User: The target is thioredoxin, a small redox protein, and the site surrounds its pair of closely spaced cysteines. The binder is an antibody Fv.

Target sequence: MEIKILGVGCPKCERVEENVKKVIDDIGIHAEVEKVTDIVDMMKYGVMMTPALVVNNETKCQGRVPSIEEIKGWFQI

Starting design: VH: QVQLVQSGAEVKKPGASVKVSCKASGYTFTAHNINWVRQAPGQGLEWMGWIYPWDDATDYAQKVQGRVTMTADTSTSTAYMDLRSLRSDDTAVYYCARLNGDDILYGLDVWGQGTTVTVSS VL: DIVMTQTPLSLSVTPGQPASISCKSSQSLTSKKGYTGLYWYLQKPGQPPQLLIYEGSNRASGVPDRFSGSGSGTDFTLKISRVEAEDVGIYYCMQDAYIHDTFGQGTKVEIK

Modelled complex:
């Protein structure tokens, strides 16, 4: 499972990272987490607002911090 | 000129619903979140939630979760806030406000004029 | 939710004198990269709020340089170097660093 957290390092970007790590620990999966901070690289995912969360090359949310429940849903399958 | 224009004042009874509109002009509507903030008489500002017109994503404050629906109509550049099961403590001025679309770090830079909603029996 | 605490809740200022408003958050609003999710708004009598300061210390477009924001982590300050009659209103800090936004309770600034 490939997980990408898009953002320049803003406070909400850190909240996304925290929630992602908590879900990984809670459901016990192995995932490769990458932080993408380069604007050009972020544009490859069609992201208009950060923070954004990309799971297996599919953008799941942008411009907000997703809840633990939302992230759990995206990580299962 | 960037502008947000809201619908007119509403008087409602407890248990009813209200839908406030927020018409945007002077910018690319889909590039900015629209936030809703309310202010009860003599009280401070309370964030209610936002909608992103690009993909209709929303996030709601816990206090109103389950009673509020925020929507956007990109064909008319209009955001809506629908608050259901109204109570007397929902009496407030309701504002829409634009999040600066260049980066969320710029805050709520443009505000609507406010819509007074009065809930009384 | 993150609690934002403003002090004082009311401030009476002689025209031309400085004013200072404190905003404290229950958790840090500053990222490791130094970005700060702290904003200041002014609501003048009978008007909607207007953005004054973004990211802790940056003035919004059109905001006079007598307004300055400072602070990091959990402690933030808005200063008005010389209060003018047009500065009367209620000042709010707001955090946008967590899943839900929260406002401070407001500081009313009056001319005496």
């Amino acid at each position: 499972m490939e997980i990408k957290i898009l953002g320049v390092g803003c406070p909400k970007c850190e909240r996304v990272e925290e929630n992602v790590k908590k879900v990984i620990d809670d459901i016990g999966i192995h995932a490769e987490v990458e932080k993408v901070t380069d604007i050009v690289d972020m544009m490859k995912y069609g992201v208009m607002m950060t923070p954004a969360l990309v799971v297996n090359n599919e953008t799941k949310c942008q411009g907000r911090v997703p809840s633990i429940e939302e992230i759990k849903g995206w990580f299962q399958i | 000129q960037v502008q947000l224009v809201q619908s007119g004042a509403e008087v409602k009874k407890p248990g009813a619903s209200v839908k406030v509109s927020c018409k945007a002009s002077g910018y690319t509507f889909t590039a900015h979140n629209i936030n809703w903030v309310r202010q009860a008489p003599g009280q401070g500002l309370e964030w209610m939630g936002w909608i992103y017109p690009w993909d209709d994503a929303t996030d709601y404050a816990q206090k109103v979760q389950g009673r509020v629906t925020m929507t956007a109509d990109t064909s008319t550049s209009t955001a809506y806030m629908d608050l259901r099961s109204l109570r007397s403590d929902d009496t407030a001025v309701y504002y829409c406000a634009r999040l600066n679309g260049d980066d969320i770090l710029y805050g709520l830079d443009v505000w609507g004029q406010g819509t007074t909603v009065t809930v009384s029996s | 939710d993150i609690v934002m605490t403003q002090t004082p809740l009311s401030l009476s200022v002689t025209p031309g004198q400085p004013a200072s408003i404190s905003c404290k958050s229950s958790q840090s609003l500053t990222s490791k990269k130094g970005y700060t999710g702290l904003y200041w708004y002014l609501q003048k009598p009978g008007q909607p709020p207007q953005l004054l300061i973004y990211e802790g210390s940056n003035r919004a477009s059109g905001v006079p340089d007598r307004f300055s924001g400072s602070g990091s982590g959990t402690d933030f300050t808005l200063k008005i170097s010389r209060v003018e009659a047009e500065d009367v209103g209620i000042y709010y800090c707001m955090q946008d660093a967590y899943i839900h936004d929260t406002f401070g309770q407001g500081t009313k600034v009056e001319i005496k």

How do they meet?

Advisor: All structures and outcomes here are model predictions, so experiments might show something different. Numbering is sequential along each chain; binder residues are marked VH or VL, and unmarked residues are the target's.

VL S31 and VL Y35 cover the stretch from V8 to P11, VL A97 rests against P11, and VL D96 forms a salt bridge with K12. VH W50 lies against R64, and VH Y52 against M49 and Q62.

User: The first trial combines VL Y to E at position 35 with VL D to N at position 96. What happens?

Advisor: Computed binding goes down sharply, so the start remains the parent, the design that mutations build on. No reliable pose emerges. Losing the ring against V8, G9 and C10 could be responsible, as could losing the K12 salt bridge.

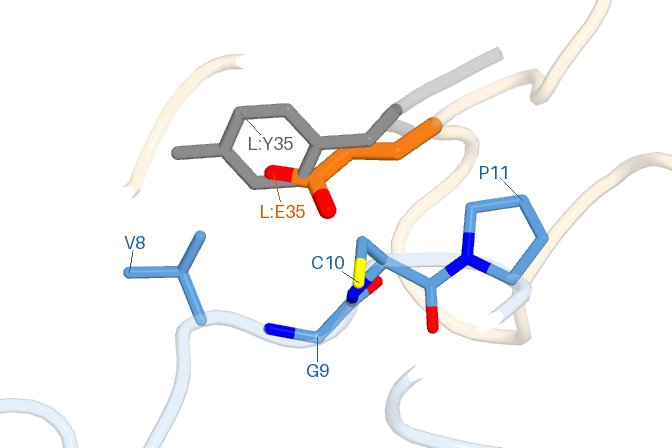
VL Y to E at position 35, with the old side chain gray, the new one orange, and target V8, G9, C10 and P11 blue. Each close-up shows one of several predicted models, with close polar atoms joined by dashes; the text counts only contacts that most of the models share.

User: What about VL K to R at position 32?

Advisor: It ranks about level, and the parent stays. Arginine keeps the backbone hydrogen bond to E14 and adds salt bridges with E14 and E17, but repulsion from nearby K35 may offset them.

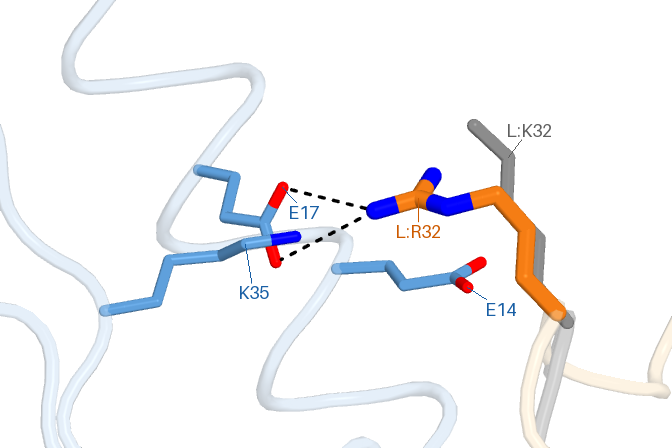
VL K to R at position 32, beside target E14, E17 and K35.

User: And VL A to R at position 97?

Advisor: It is predicted to be very damaging and is dropped. Alanine fits against P11 while its backbone hydrogen-bonds to R15. Arginine leaves the pose uncertain, plausibly because it is too large for that space.

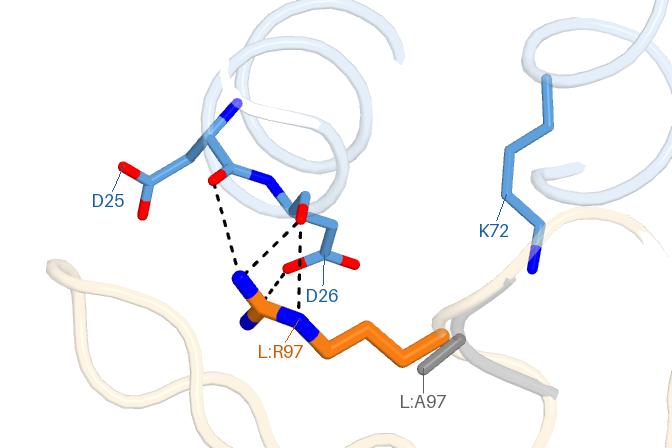
VL A to R at position 97, with the old binder overlaid on the new pose near target D25, D26 and K72.

User: How does VH T to P at position 58 fare with VL S to N at position 31?

Advisor: The pair comes out far behind and is discarded. No dependable pose results. VH T58 has no steady target contact, whereas VL S31 hydrogen-bonds to the G9 backbone and touches C10, P11 and E14. Asparagine may crowd that spot, or proline may distort its own loop.

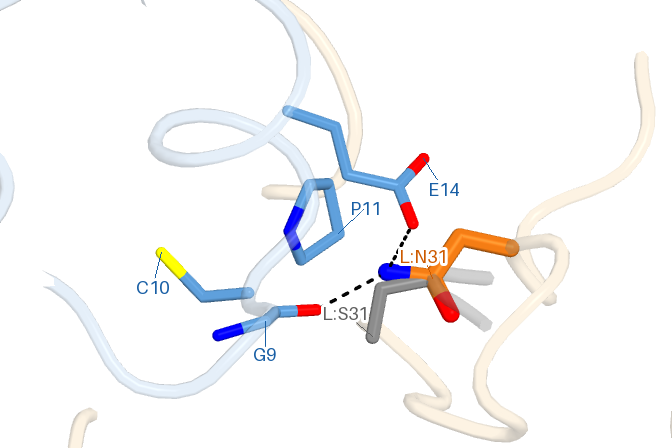
VL S to N at position 31, beside target G9, C10, P11 and E14.

User: Next come VH N to Y at position 100 and VH D to N at position 103.

Advisor: Together they are predicted to boost binding, and both enter the parent. VH position 100 has no steady contact before or after. VH N103 gains contacts with V8 and I39, and the VH D102 backbone now pairs with that of T50. A neutral amide may suit those hydrophobic neighbours better than a charge, though neither mutation is tested alone.

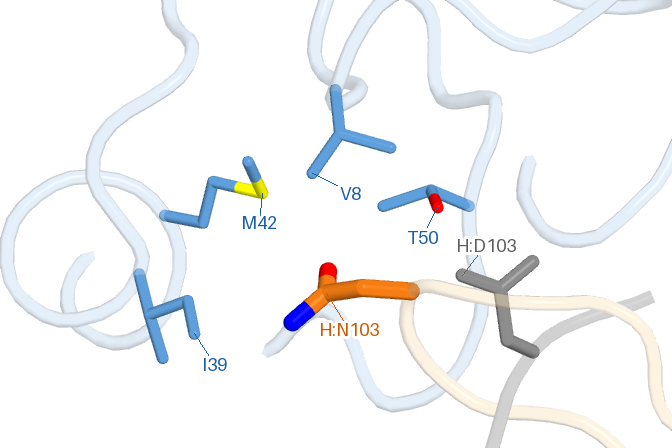
VH D to N at position 103, with the old binder overlaid on the new pose near target V8, I39, M42 and T50.

User: What does VH Y to K at position 52 do?

Advisor: It ranks far worse, so tyrosine stays. The parent's ring lies against Q62, while lysine yields no trustworthy pose. A positive charge may be unwelcome this close to R64.

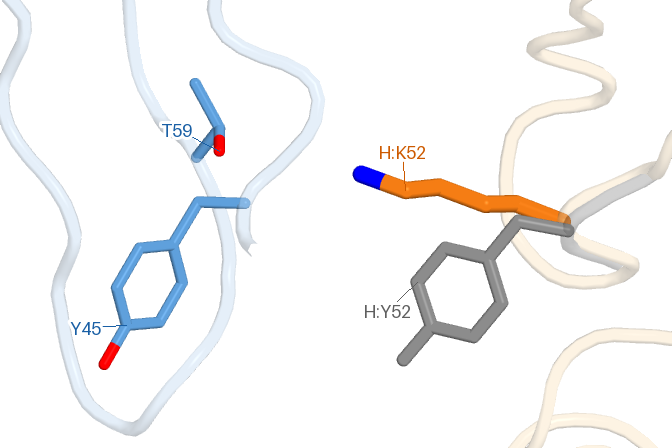
VH Y to K at position 52, with the old binder overlaid on the new pose near target Y45 and T59.

User: And VL Y to I at position 35?

Advisor: Computed binding goes up, making this the parent. Isoleucine keeps V8 and C10 and trades G9 for P11, suggesting that a compact hydrophobic group suits this nonpolar patch. Elsewhere, VH L105 gains M49 and VH N103 loses I39.

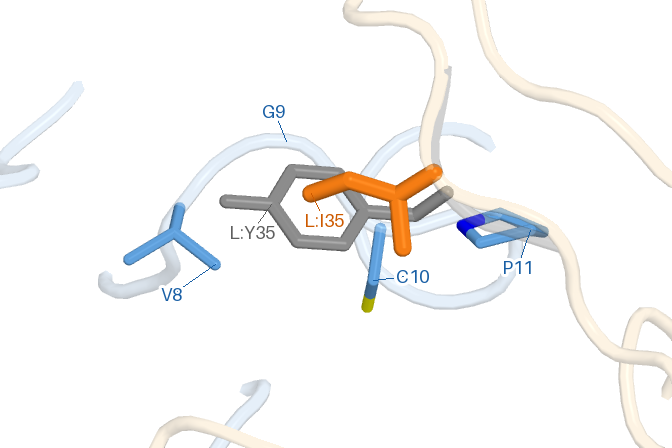
VL Y to I at position 35, beside target V8, G9, C10 and P11.

User: What follows from VH G to E at position 101?

Advisor: It is predicted to diminish binding greatly and is dropped. Glycine only grazes M48 and M49; glutamate contacts M49 and hydrogen-bonds to T50. However, VH A31 loses M48 and VH W54 loses K60 and C61, so making room for the side chain may displace neighbouring loops.

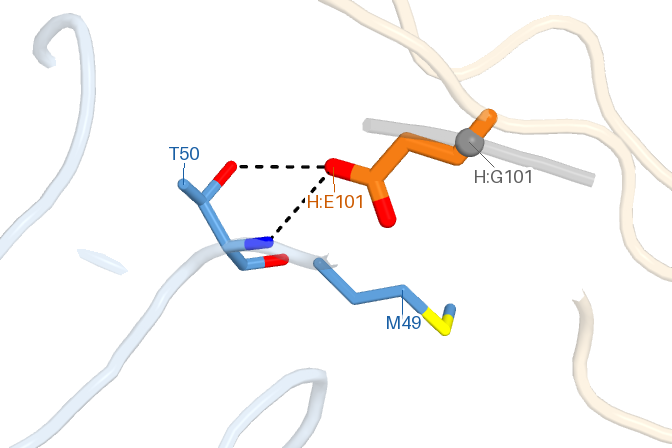
VH G to E at position 101, beside target M49 and T50.

User: How about VL S to M at position 31?

Advisor: It comes out far behind, and serine stays. No convincing pose forms. Methionine lacks the hydroxyl that probably holds the G9 backbone, and may be too long to fit beside C10, P11 and E14.

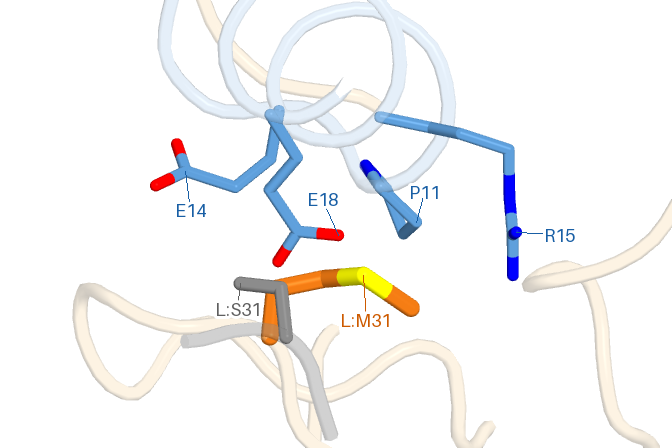
VL S to M at position 31, with the old binder overlaid on the new pose near target P11, E14, R15 and E18.

User: And VH Y to I at position 52?

Advisor: It is predicted to be tolerated, with no gain, so the parent stands. Contact moves from Q62 to R64. Backbone pairing with T50 passes from VH D102 to VH G101, and M49 exchanges VH L99 and VH L105 for VH W54. An uncharged, hydrophobic side chain seems sufficient here.

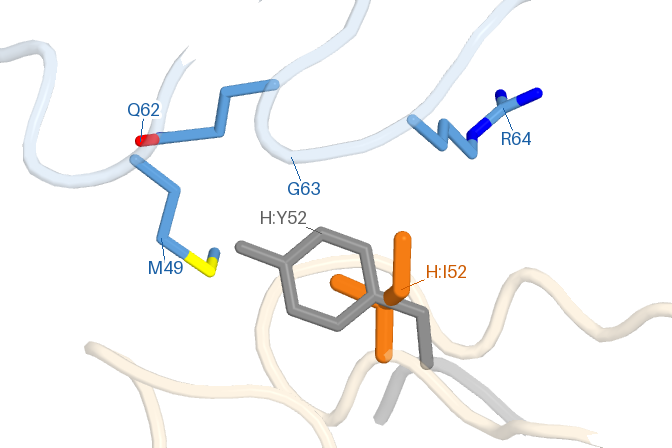
VH Y to I at position 52, beside target M49, Q62, G63 and R64.

User: What about VH L to V at position 105?

Advisor: This is predicted to be advantageous and is carried forward. Both side chains touch M49, and VL K32 gains packing against E14. The shorter valine may fit more comfortably, but the contacts do not clearly explain the gain.

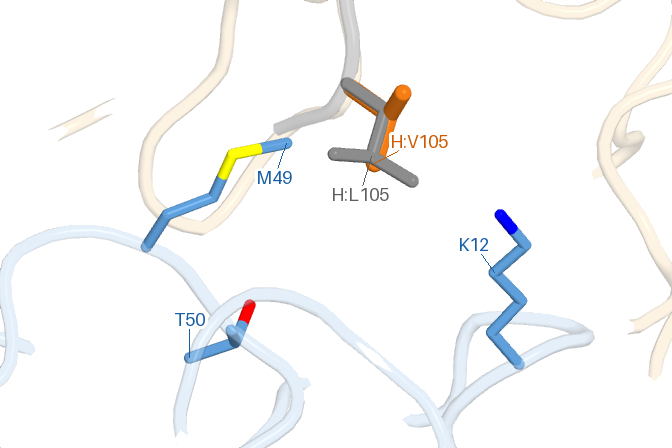
VH L to V at position 105, beside target K12, M49 and T50.

User: The next trial is VH D to I at position 102.

Advisor: It ranks worse and is not kept. The backbone hydrogen bonds to T50 disappear, isoleucine merely brushes M48, M49 and T50, and VH V105 loses M49. The branched side chain may shift the backbone out of alignment.

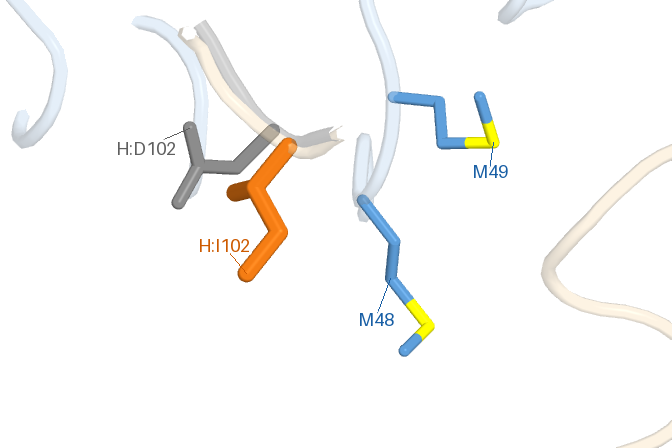
VH D to I at position 102, beside target M48 and M49.

User: How does VL K to Y at position 33 do?

Advisor: Computed binding is essentially unchanged, as is the parent. Tyrosine keeps G9, reaches K35 and hydrogen-bonds to E17. Salt bridges appear elsewhere while VL S31 loses C10; why the additions bring no benefit is unclear.

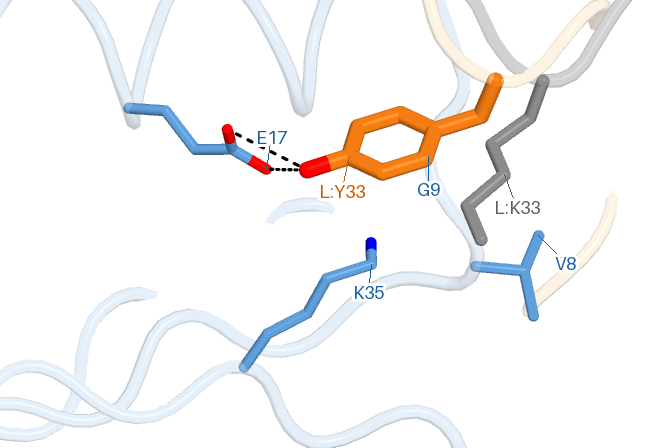
VL K to Y at position 33, beside target V8, G9, E17 and K35.

User: And VL A to Y at position 97?

Advisor: Computed binding goes down steeply, so alanine remains. Its contacts with P11 and R15 give way to an uncertain pose. Since neutral tyrosine fares like arginine, bulk is the likely problem.

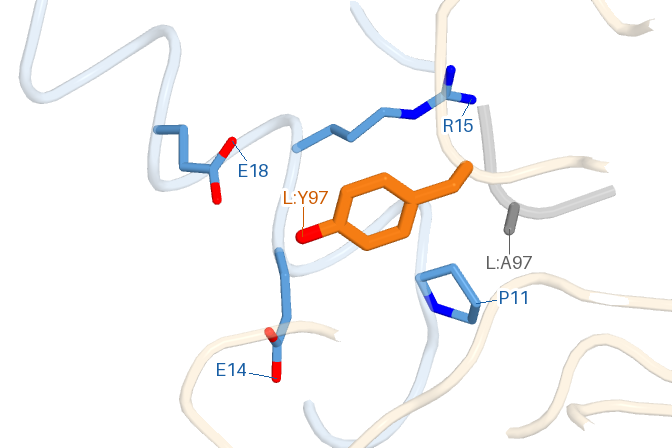
VL A to Y at position 97, beside target P11, E14, R15 and E18.

User: What about VH W to E at position 54 with VH D to Y at position 102?

Advisor: The pair ranks far worse and is discarded. Tryptophan spans T59 through Q62, whereas glutamate makes no lasting contact. Tyrosine touches M49 and keeps a backbone hydrogen bond to T50, but loses the backbone pairing, and other contacts with M48 and M49 vanish. Either mutation could be responsible.

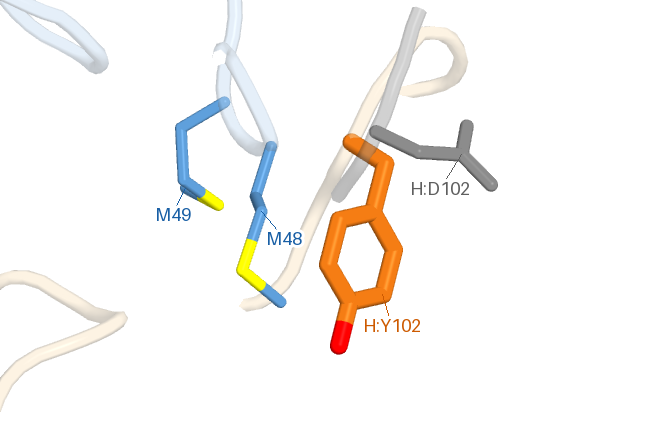
VH D to Y at position 102, beside target M48 and M49.

User: And VH N to Y at position 103?

Advisor: It comes out about even and is not adopted. Tyrosine leaves V8 for I39, M42, M43 and T50, apparently exchanging one largely hydrophobic patch for another of similar value.

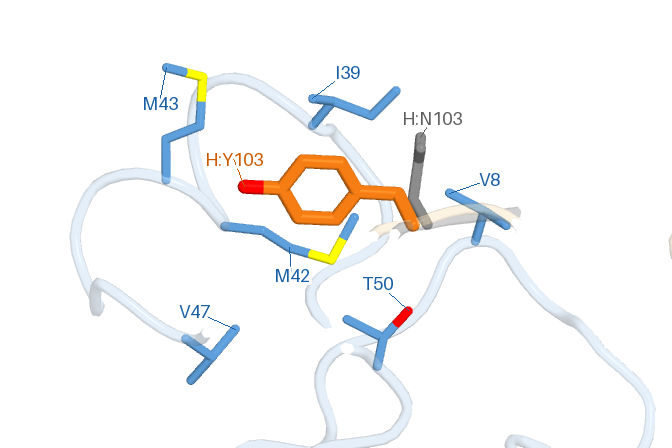
VH N to Y at position 103, beside target V8, I39, M42, M43 and T50.

User: Which design is best overall?

Advisor: The current parent, which ranks far better than the start in predicted binding. It carries VH Y100, VH N103, VH V105 and VL I35.

Final design: VH: QVQLVQSGAEVKKPGASVKVSCKASGYTFTAHNINWVRQAPGQGLEWMGWIYPWDDATDYAQKVQGRVTMTADTSTSTAYMDLRSLRSDDTAVYYCARLYGDNIVYGLDVWGQGTTVTVSS VL: DIVMTQTPLSLSVTPGQPASISCKSSQSLTSKKGITGLYWYLQKPGQPPQLLIYEGSNRASGVPDRFSGSGSGTDFTLKISRVEAEDVGIYYCMQDAYIHDTFGQGTKVEIK

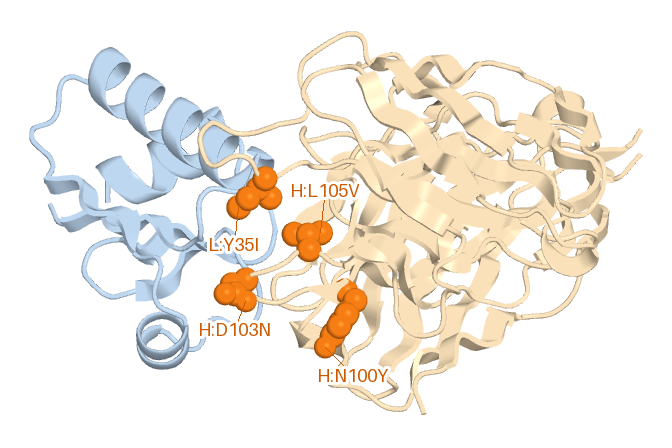
The final complex, with the target pale blue, the binder pale orange, and side chains that differ from the start as orange spheres.

User: What does this target want from a binder?

Advisor: Around the cysteines, the predictions favor small residues at VL S31 and VL A97 and a compact hydrophobic one at VL I35. Along M48 to T50, they favor glycine at VH position 101, aspartate at VH position 102 with its backbone paired to T50, and valine at VH position 105. Uncharged side chains appear to suit VH positions 52 and 103.

The best design also keeps the broad ring of VH W54 on T59 through Q62, VH W50 and VH D55 at R64, and the charge of VL D96 at K12, though none is tested alone. The predictions argue against bulk at VL positions 31 and 97, lysine at VH position 52, glutamate at VH position 101 and isoleucine at VH position 102.